A binder for this SWIM-type domain-containing protein from the aphid Aphis craccivora faces a mixed surface. Leucines, isoleucines and aromatic rings lie close to glutamines and charged side chains, so it has to cover greasy patches without stranding polar groups away from water. The structures and outcomes described here were all computed, and none was measured in an assay.

The target sequence: MSIDTNLIGKAAINTAYGLRTEGVAIEAYNKMFKVKTVRAGLTIHSKYPWLCASPDALVLSQNGNINKILEIKCPISCRNKLIFDEDSKKCNLSYLKYENDEIVLKSSHQYYTQCQIIMFVTGLDKCDLFIYNSIKPLLICLEKDELFLKKVILKLEYFYFNYFLPNIISSSNK

The starting design, a 75-residue minibinder of three helices: MTYKEIEDFLEEMFAAIMALVPKEQQPAFAKVFKEMMKEVREKKKKGEKLTEEELRRLFKKAMEKFVEEVKKAKQ

Here is the predicted structure of the unmutated complex.
């Protein structure tokens, strides 16, 4: 039996749950923090026009200005259990850690990179990562990490011009 | 580059590119990337040399599969 068959079925279930639950999660966020959010369209970076992003939502300040990015994660593995166990001080998601009396997102995980890139493209300095379940949602507040971004953008630019762009040109000629 | 360096580079680029892929297409991209990494790891197991030309070929193959997956989702 192929491992791919199991992974495809699991991935499809996870995707459907996440998409179905995102709207509920955004409504919960708005209510919990007494804010308004709006859907964002495609955003293109002014200096790097080959970079674009679509945040899950934008958070408005009381004055109606765009304050920060909202990114939603609805982990199916925690749909029926606490994300953070206060008694054991244990995070039930592999991308979180408990450090210095705070729950933080591991900077080595792809979600950190995703949030940072979205902040870079949009020009916004703050991102709320809202990890939603019906039991007890968790909010991770992220700020733009300029040193991290400097390194990642340089590598991403190298990758784009050396791997992505040549393959597009080659495919078009054939 | 060593296989460790190649794997680390590809994983880092996957994370960055996921931020640029529309959310509805992210599962398709993740699937294709996972298949590409499986090939890289199989070549590592066999002791094959992974040249830059072969790496470009694997990436081209992955992009073609990604386009196919996106087209299927549109119907």
């Amino acid at each position: 039996m192929s491992i791919d068959t199991n992974l495809i079925g699991k991935a499809a279930i996870n995707t459907a749950y996440g998409l179905r639950t995102e709207g509920v999660a955004i409504e919960a966020y708005n209510k919990m923090f007494k804010v308004k959010t709006v859907r964002a369209g495609l955003t293109i970076h002014s200096k790097y026009p080959w970079l674009c992003a679509s945040p899950d939502a934008l958070v408005l300040s009381q004055n109606g200005n765009i304050n920060k990015i909202l990114e939603i994660k609805c982990p199916i593995s925690c749909r029926n259990k606490l994300i953070f166990d206060e008694d054991s001080k244990k995070c039930n998601l592999s991308y979180l850690k408990y450090e210095n009396d705070e729950i933080v997102l591991k900077s080595s995980h792809q979600y950190y990179t995703q949030c940072q890139i979205i902040m870079f493209v949009t020009g916004l300095d703050k991102c709320d990562l809202f990890i939603y379940n019906s039991i007890k949602p968790l909010l991770i507040c992220l700020e733009k990490d300029e040193l991290f971004l400097k390194k990642v953008i340089l590598k991403l630019e190298y990758f784009y011009f050396n791997y992505f762009l040549p393959n597009i040109i080659s495919s078009s000629n054939k | 580059m060593t296989y460790k360096e190649i794997e680390d580079f590809l994983e880092e680029m996957f994370a960055a590119i996921m931020a640029l892929v529309p959310k509805e297409q992210q599962p398709a991209f993740a699937k294709v990337f996972k298949e590409m990494m499986k090939e890289v790891r199989e070549k590592k197991k066999k002791g094959e040399k992974l040249t830059e030309e072969e790496l470009r070929r694997l990436f081209k193959k992955a992009m073609e599969k990604f386009v196919e997956e996106v087209k299927k989702a549109k119907q």

Each candidate carried mutations in the binder and was compared with the baseline, the best design up to that point.

## Candidate 1: L20M and P27G

The binder bearing L20M and P27G outperformed the starting design in the prediction. On helix 1, L20 had packed against the target's L51 and I117. The longer, more flexible methionine kept L51 and traded I117 for C52 and L156, perhaps fitting this hydrophobic patch better. On helix 2, glycine gave up the proline's contact with target T15. Neither mutation could take sole credit, and both entered the baseline.

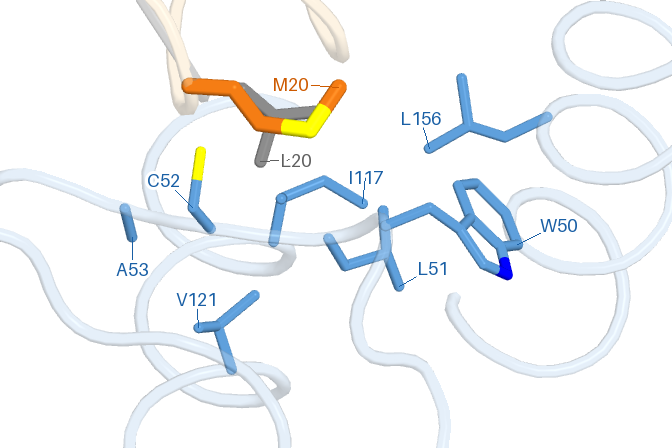
L20M near target L51, C52, I117 and L156, with the old side chain in gray, the new one in orange and target residues in blue. Only one of the repeated predictions is pictured each time, with dashes for its possible hydrogen bonds; the text counts only contacts that most of the models share.

## Candidate 2: K31L and F59R

Adding K31L and F59R was predicted to make binding much weaker, leaving no reliable pose. K31 had rested on the target's I8, while F59, on helix 3, sat among the target's F159, Y163 and F164. Putting a charge into that aromatic cluster was the likelier problem.

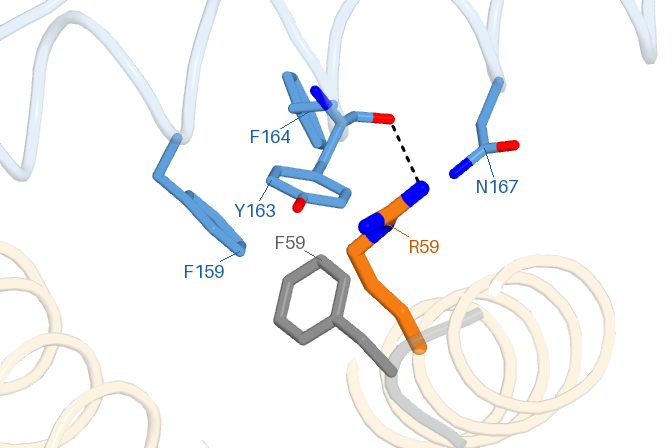
F59R beside target F159, Y163, F164 and N167.

## Candidate 3: F9L and K23Y

What F9L and K23Y did to predicted binding was weaken it sharply, and the binder could not be placed with confidence. F9 had packed on the target's Y158 and F159, and K23 had formed salt bridges with the target's E22 and D56. Leucine offers less surface than phenylalanine and tyrosine lacks the positive charge, so either could have been responsible.

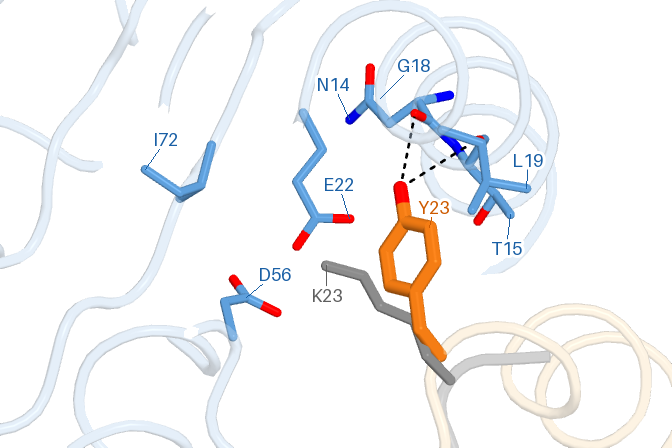
K23Y near target L19, E22, D56 and I72.

## Candidate 4: F14L, A16Y, R56M and K60S

Modeled here were F14L, A16Y, R56M and K60S, which together appeared to impair binding severely. No dependable complex emerged. A16 had been tucked against the target's I117 and L156, where a tyrosine may not have fitted. The other mutations confounded that reading: F14 had grazed target Q110, R56 had packed on Y163, and K60 on N167.

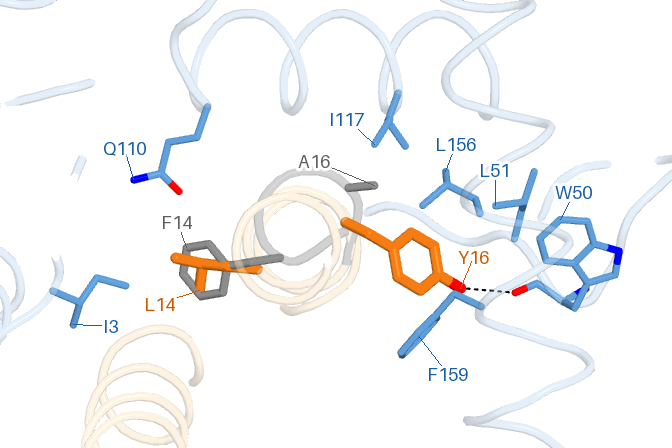
A16Y and F14L with target residues including Q110, I117 and L156.

## Candidate 5: M20L and K31E

This binder, carrying M20L and K31E, fell short of the baseline in computed binding. The restored leucine held only the target's L51, losing C52 and L156, and E31 just brushed the target's I8 and A11. Binder K23 also stopped packing on E22. The result supported methionine at position 20, although the charge reversal at 31 may have contributed.

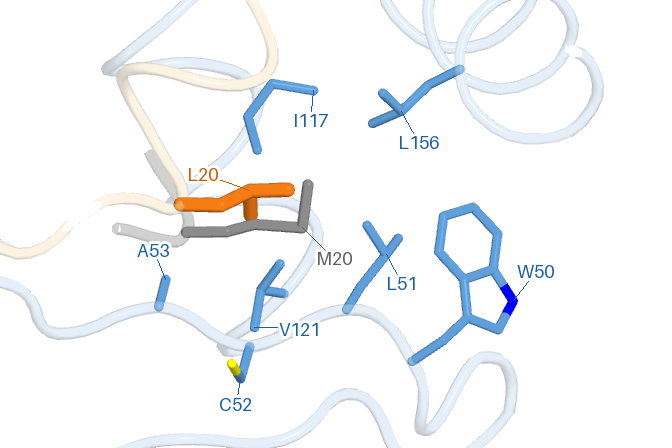
M20L near target L51, C52, I117 and L156.

## Candidate 6: A30I and E52Y

The A30I and E52Y variant's predicted binding paralleled the baseline's. I30 made a glancing contact with target A11, where alanine had made no steady one. Y52 exchanged the glutamate's hydrogen bond to target Y158 for one to the N162 backbone, and packed on N162 and Y163. The gains may simply have offset the loss, and neither mutation was kept.

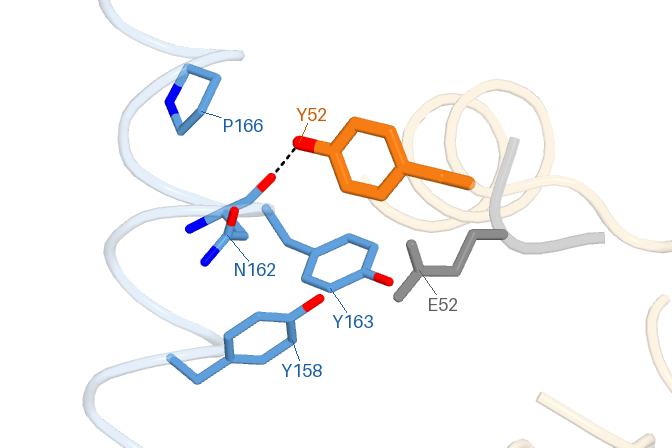
E52Y beside target Y158, N162, Y163 and P166.

## Candidate 7: E11D, M13A, A28M and E69R

The binder bearing E11D, M13A, A28M and E69R badly underperformed the baseline in the model, with no trustworthy pose. Of these positions, only M13 had been in steady contact with the target, packing on K155, L156 and F159. Cutting it back to alanine probably left a gap in the hydrophobic interface.

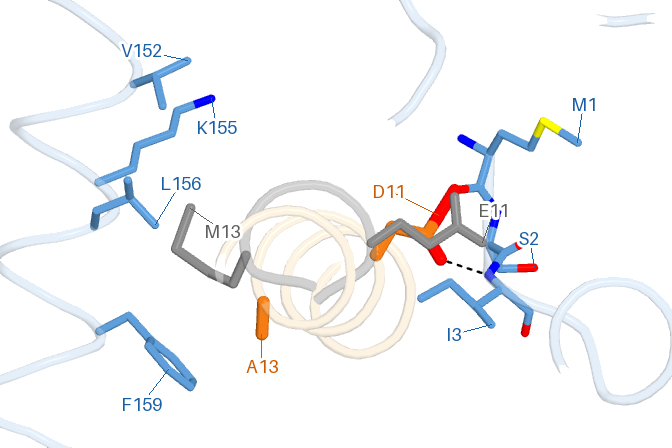
M13A and E11D with target residues including V152, K155, L156 and F159.

## Candidate 8: M13K

Adding M13K alone was expected to make binding far weaker, and the binding mode became uncertain. Lysine is about as long as methionine, but it would bring a positive charge against the target's L156 and F159, next to the like-charged K155. Taken with the alanine variant, this suggested that position 13 needed both bulk and hydrophobicity.

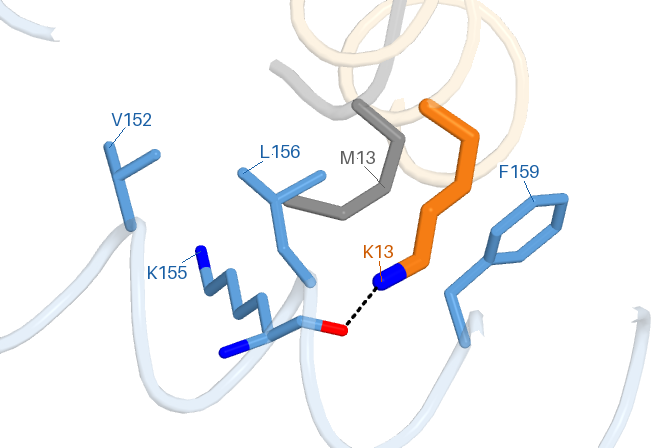
M13K near target V152, K155, L156 and F159.

## Candidate 9: A19K and F59K

The computed effect of A19K and F59K was to weaken binding greatly, with no convincing complex. Binder A19 had sat against the target's Q114 and I117, possibly with little room for a lysine. F59K again offered a charge to the aromatic cluster, though again not in isolation.

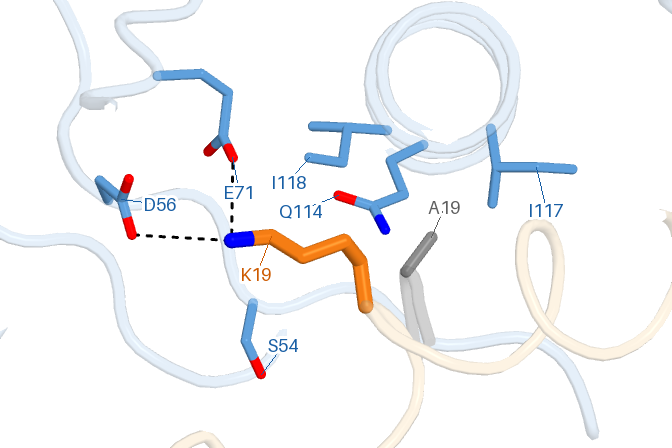
A19K near target D56, Q114, I117 and I118.

## Candidate 10: A16E, A28G, E52D and L55G

Modeled in this case were A16E, A28G, E52D and L55G, which appeared to damage binding heavily and gave no settled pose. Glutamate would face the target's greasy I117 and L156. The shorter D52 might miss the hydrogen bond to Y158, glycine removed the L55 side chain that had packed on Y163, and both glycines could loosen their helices.

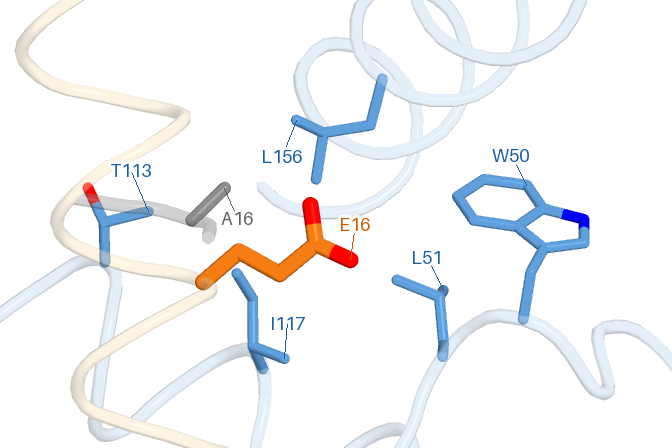
A16E near target W50, L51, T113, I117 and L156.

## Candidate 11: A16E and R41M

Carrying A16E and R41M, the binder trailed far behind the baseline in predicted binding and could not be reliably positioned. R41 had made no steady target contact, so suspicion fell mainly on position 16. As with tyrosine, the space beside the target's I117 and L156 seemed unsuited to a larger, more polar side chain.

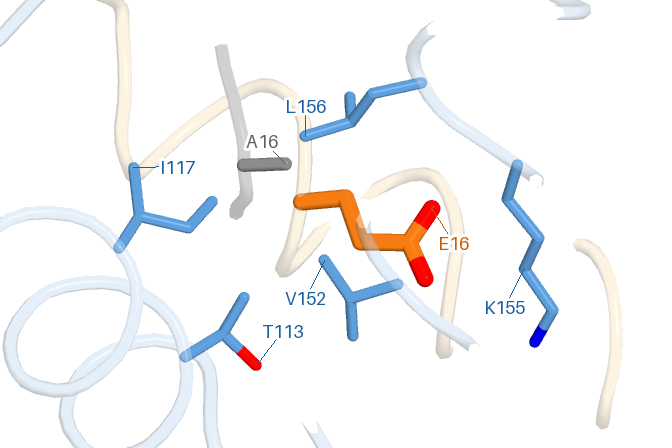
A16E near target T113, I117, V152, K155 and L156.

## Candidate 12: A15G

The A15G variant's modeled binding surpassed the baseline's by a wide margin. The alanine had packed on the target's Q110 and T113, whereas glycine only skimmed these and Q114. Binder E11 now packed on H109 and hydrogen-bonded to the Q110 backbone, and F9 reached Y163. Some contacts went, including M20 with L156 and the K23 salt bridge to E22. Removing a methyl group may have let helix 1 seat itself better, and A15G joined the baseline.

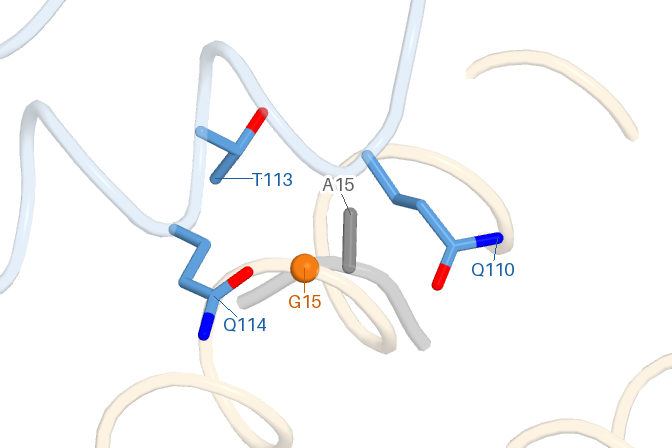
A15G against target Q110, T113 and Q114.

## Candidate 13: E12Y and M18Q

The binder bearing E12Y and M18Q did much worse than the baseline in the prediction. Y12 packed on the target's F148, V152 and K155 and hydrogen-bonded to K151, but gave up the glutamate's salt bridge with K155. Q18 lay on target Q114, as methionine had. Meanwhile binder E11 lost its packing on H109 and Q110, and A16 left I117, hinting that the bulky ring had displaced helix 1.

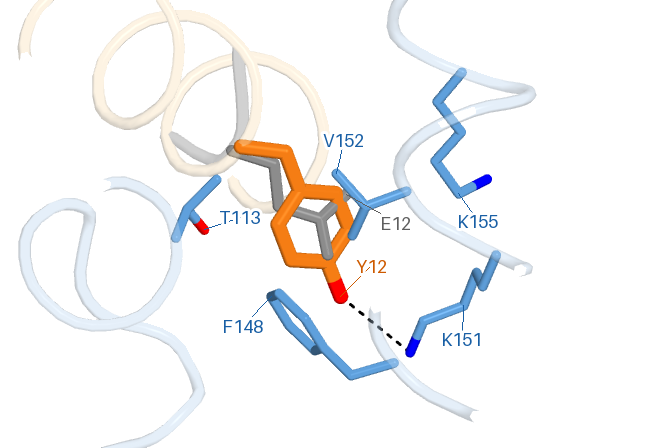
E12Y near target F148, K151, V152 and K155.

## Candidate 14: D8Q and K31A

Adding D8Q and K31A was predicted to make binding tighter. Neither old residue had a steady target contact in this baseline. Q8 packed on the target's S108 and hydrogen-bonded to its backbone, as a neutral amide can, while A31 lightly touched target A11. The new hydrogen bond was a plausible cause, and both mutations were carried forward.

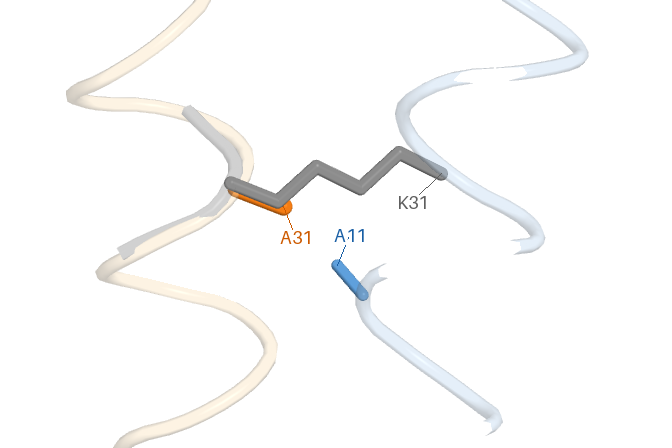
K31A beside target A11.

## Candidate 15: A30D, R56Y, K60F and K65L

What A30D, R56Y, K60F and K65L did to computed binding was strengthen it. R56 had packed on the target's Y163 and hydrogen-bonded to the N162 backbone, whereas Y56 lay against Y158, F159 and Y163. F60 kept the lysine's contact with N167 and added F159, Y163 and F164.

From positions that had lacked steady contacts, L65 reached the target's M1, S2 and I3, and D30 hydrogen-bonded to Q110. Rings meeting rings offered a likely explanation, but the contributions could not be separated. All four entered the baseline.

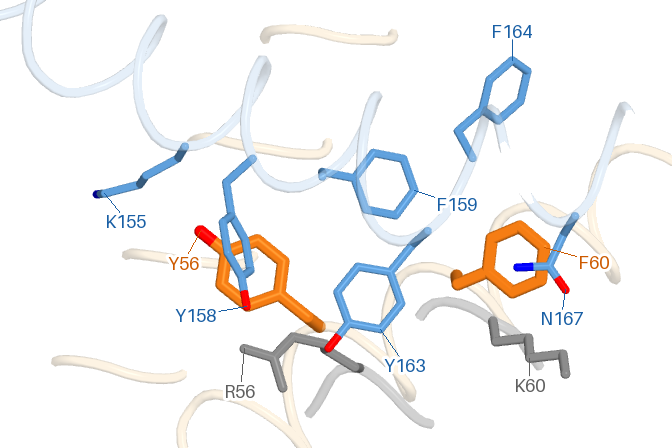
R56Y and K60F near target Y158, F159, Y163, F164 and N167, with the old binder laid onto the new pose.

## Candidate 16: E35Q

Modeled here was E35Q, which appeared to leave binding about the same. Like glutamate, glutamine packed on the target's S2 and I3 and hydrogen-bonded to the D4 backbone. It lost L7 but gained a hydrogen bond to the S2 backbone. The charge seemed dispensable, and the baseline kept E35.

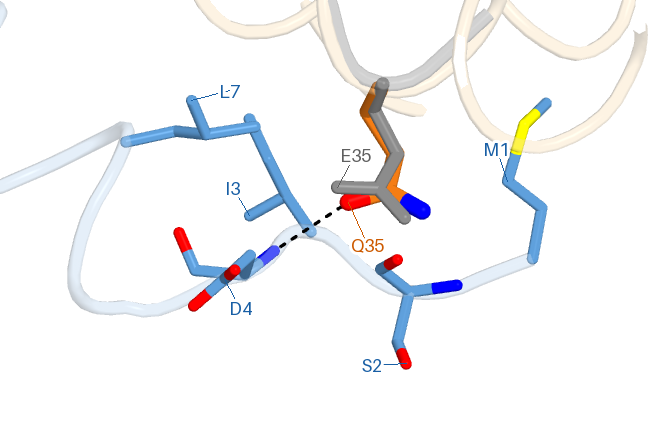
E35Q beside target M1, S2, I3, D4 and L7.

## What this target wants

Candidate 15 was the best overall, with a confidently modeled interface and predicted binding far better than the start's. It carried D8Q, A15G, L20M, P27G, A30D, K31A, R56Y, K60F and K65L.

Its sequence: MTYKEIEQFLEEMFGAIMAMVPKEQQGAFDAVFKEMMKEVREKKKKGEKLTEEELYRLFFKAMELFVEEVKKAKQ

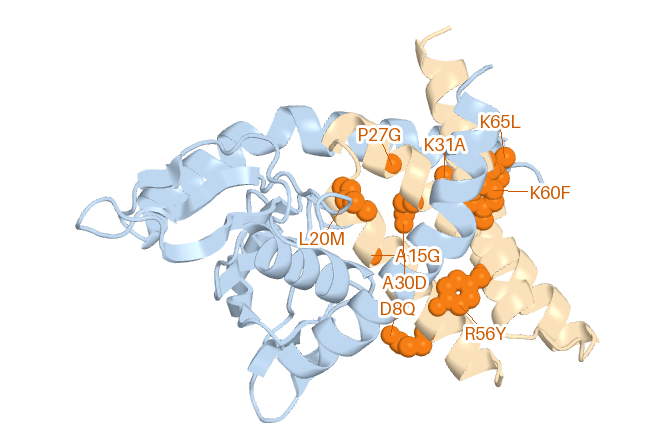
The whole final complex, with the target in pale blue, the binder in pale orange and side chains that differ from the start as orange spheres.

On binder helix 1, the predictions favored methionine at 13 against the target's L156 and F159, methionine at 20 against L51 and C52, and small residues facing the target's T113 to I117 stretch: glycine at 15 and alanine at 16 and 19. On helix 3, they favored aromatic side chains at 56, 59 and 60 for the cluster around target F159 and Y163, with leucine at 65 covering the target's N terminus.

The preferred designs also matched polar groups, pairing binder E12 with target K155, K23 with E22 and D56, Q8 with S108, and D30 with Q110. The predictions argued against charge at 13, 16 or 59, bulk at 16 or 19, and trading salt bridges for rings. Most of these lessons came from combined mutations, so the firmest were the isolated ones: glycine over alanine at 15, and methionine over lysine at 13.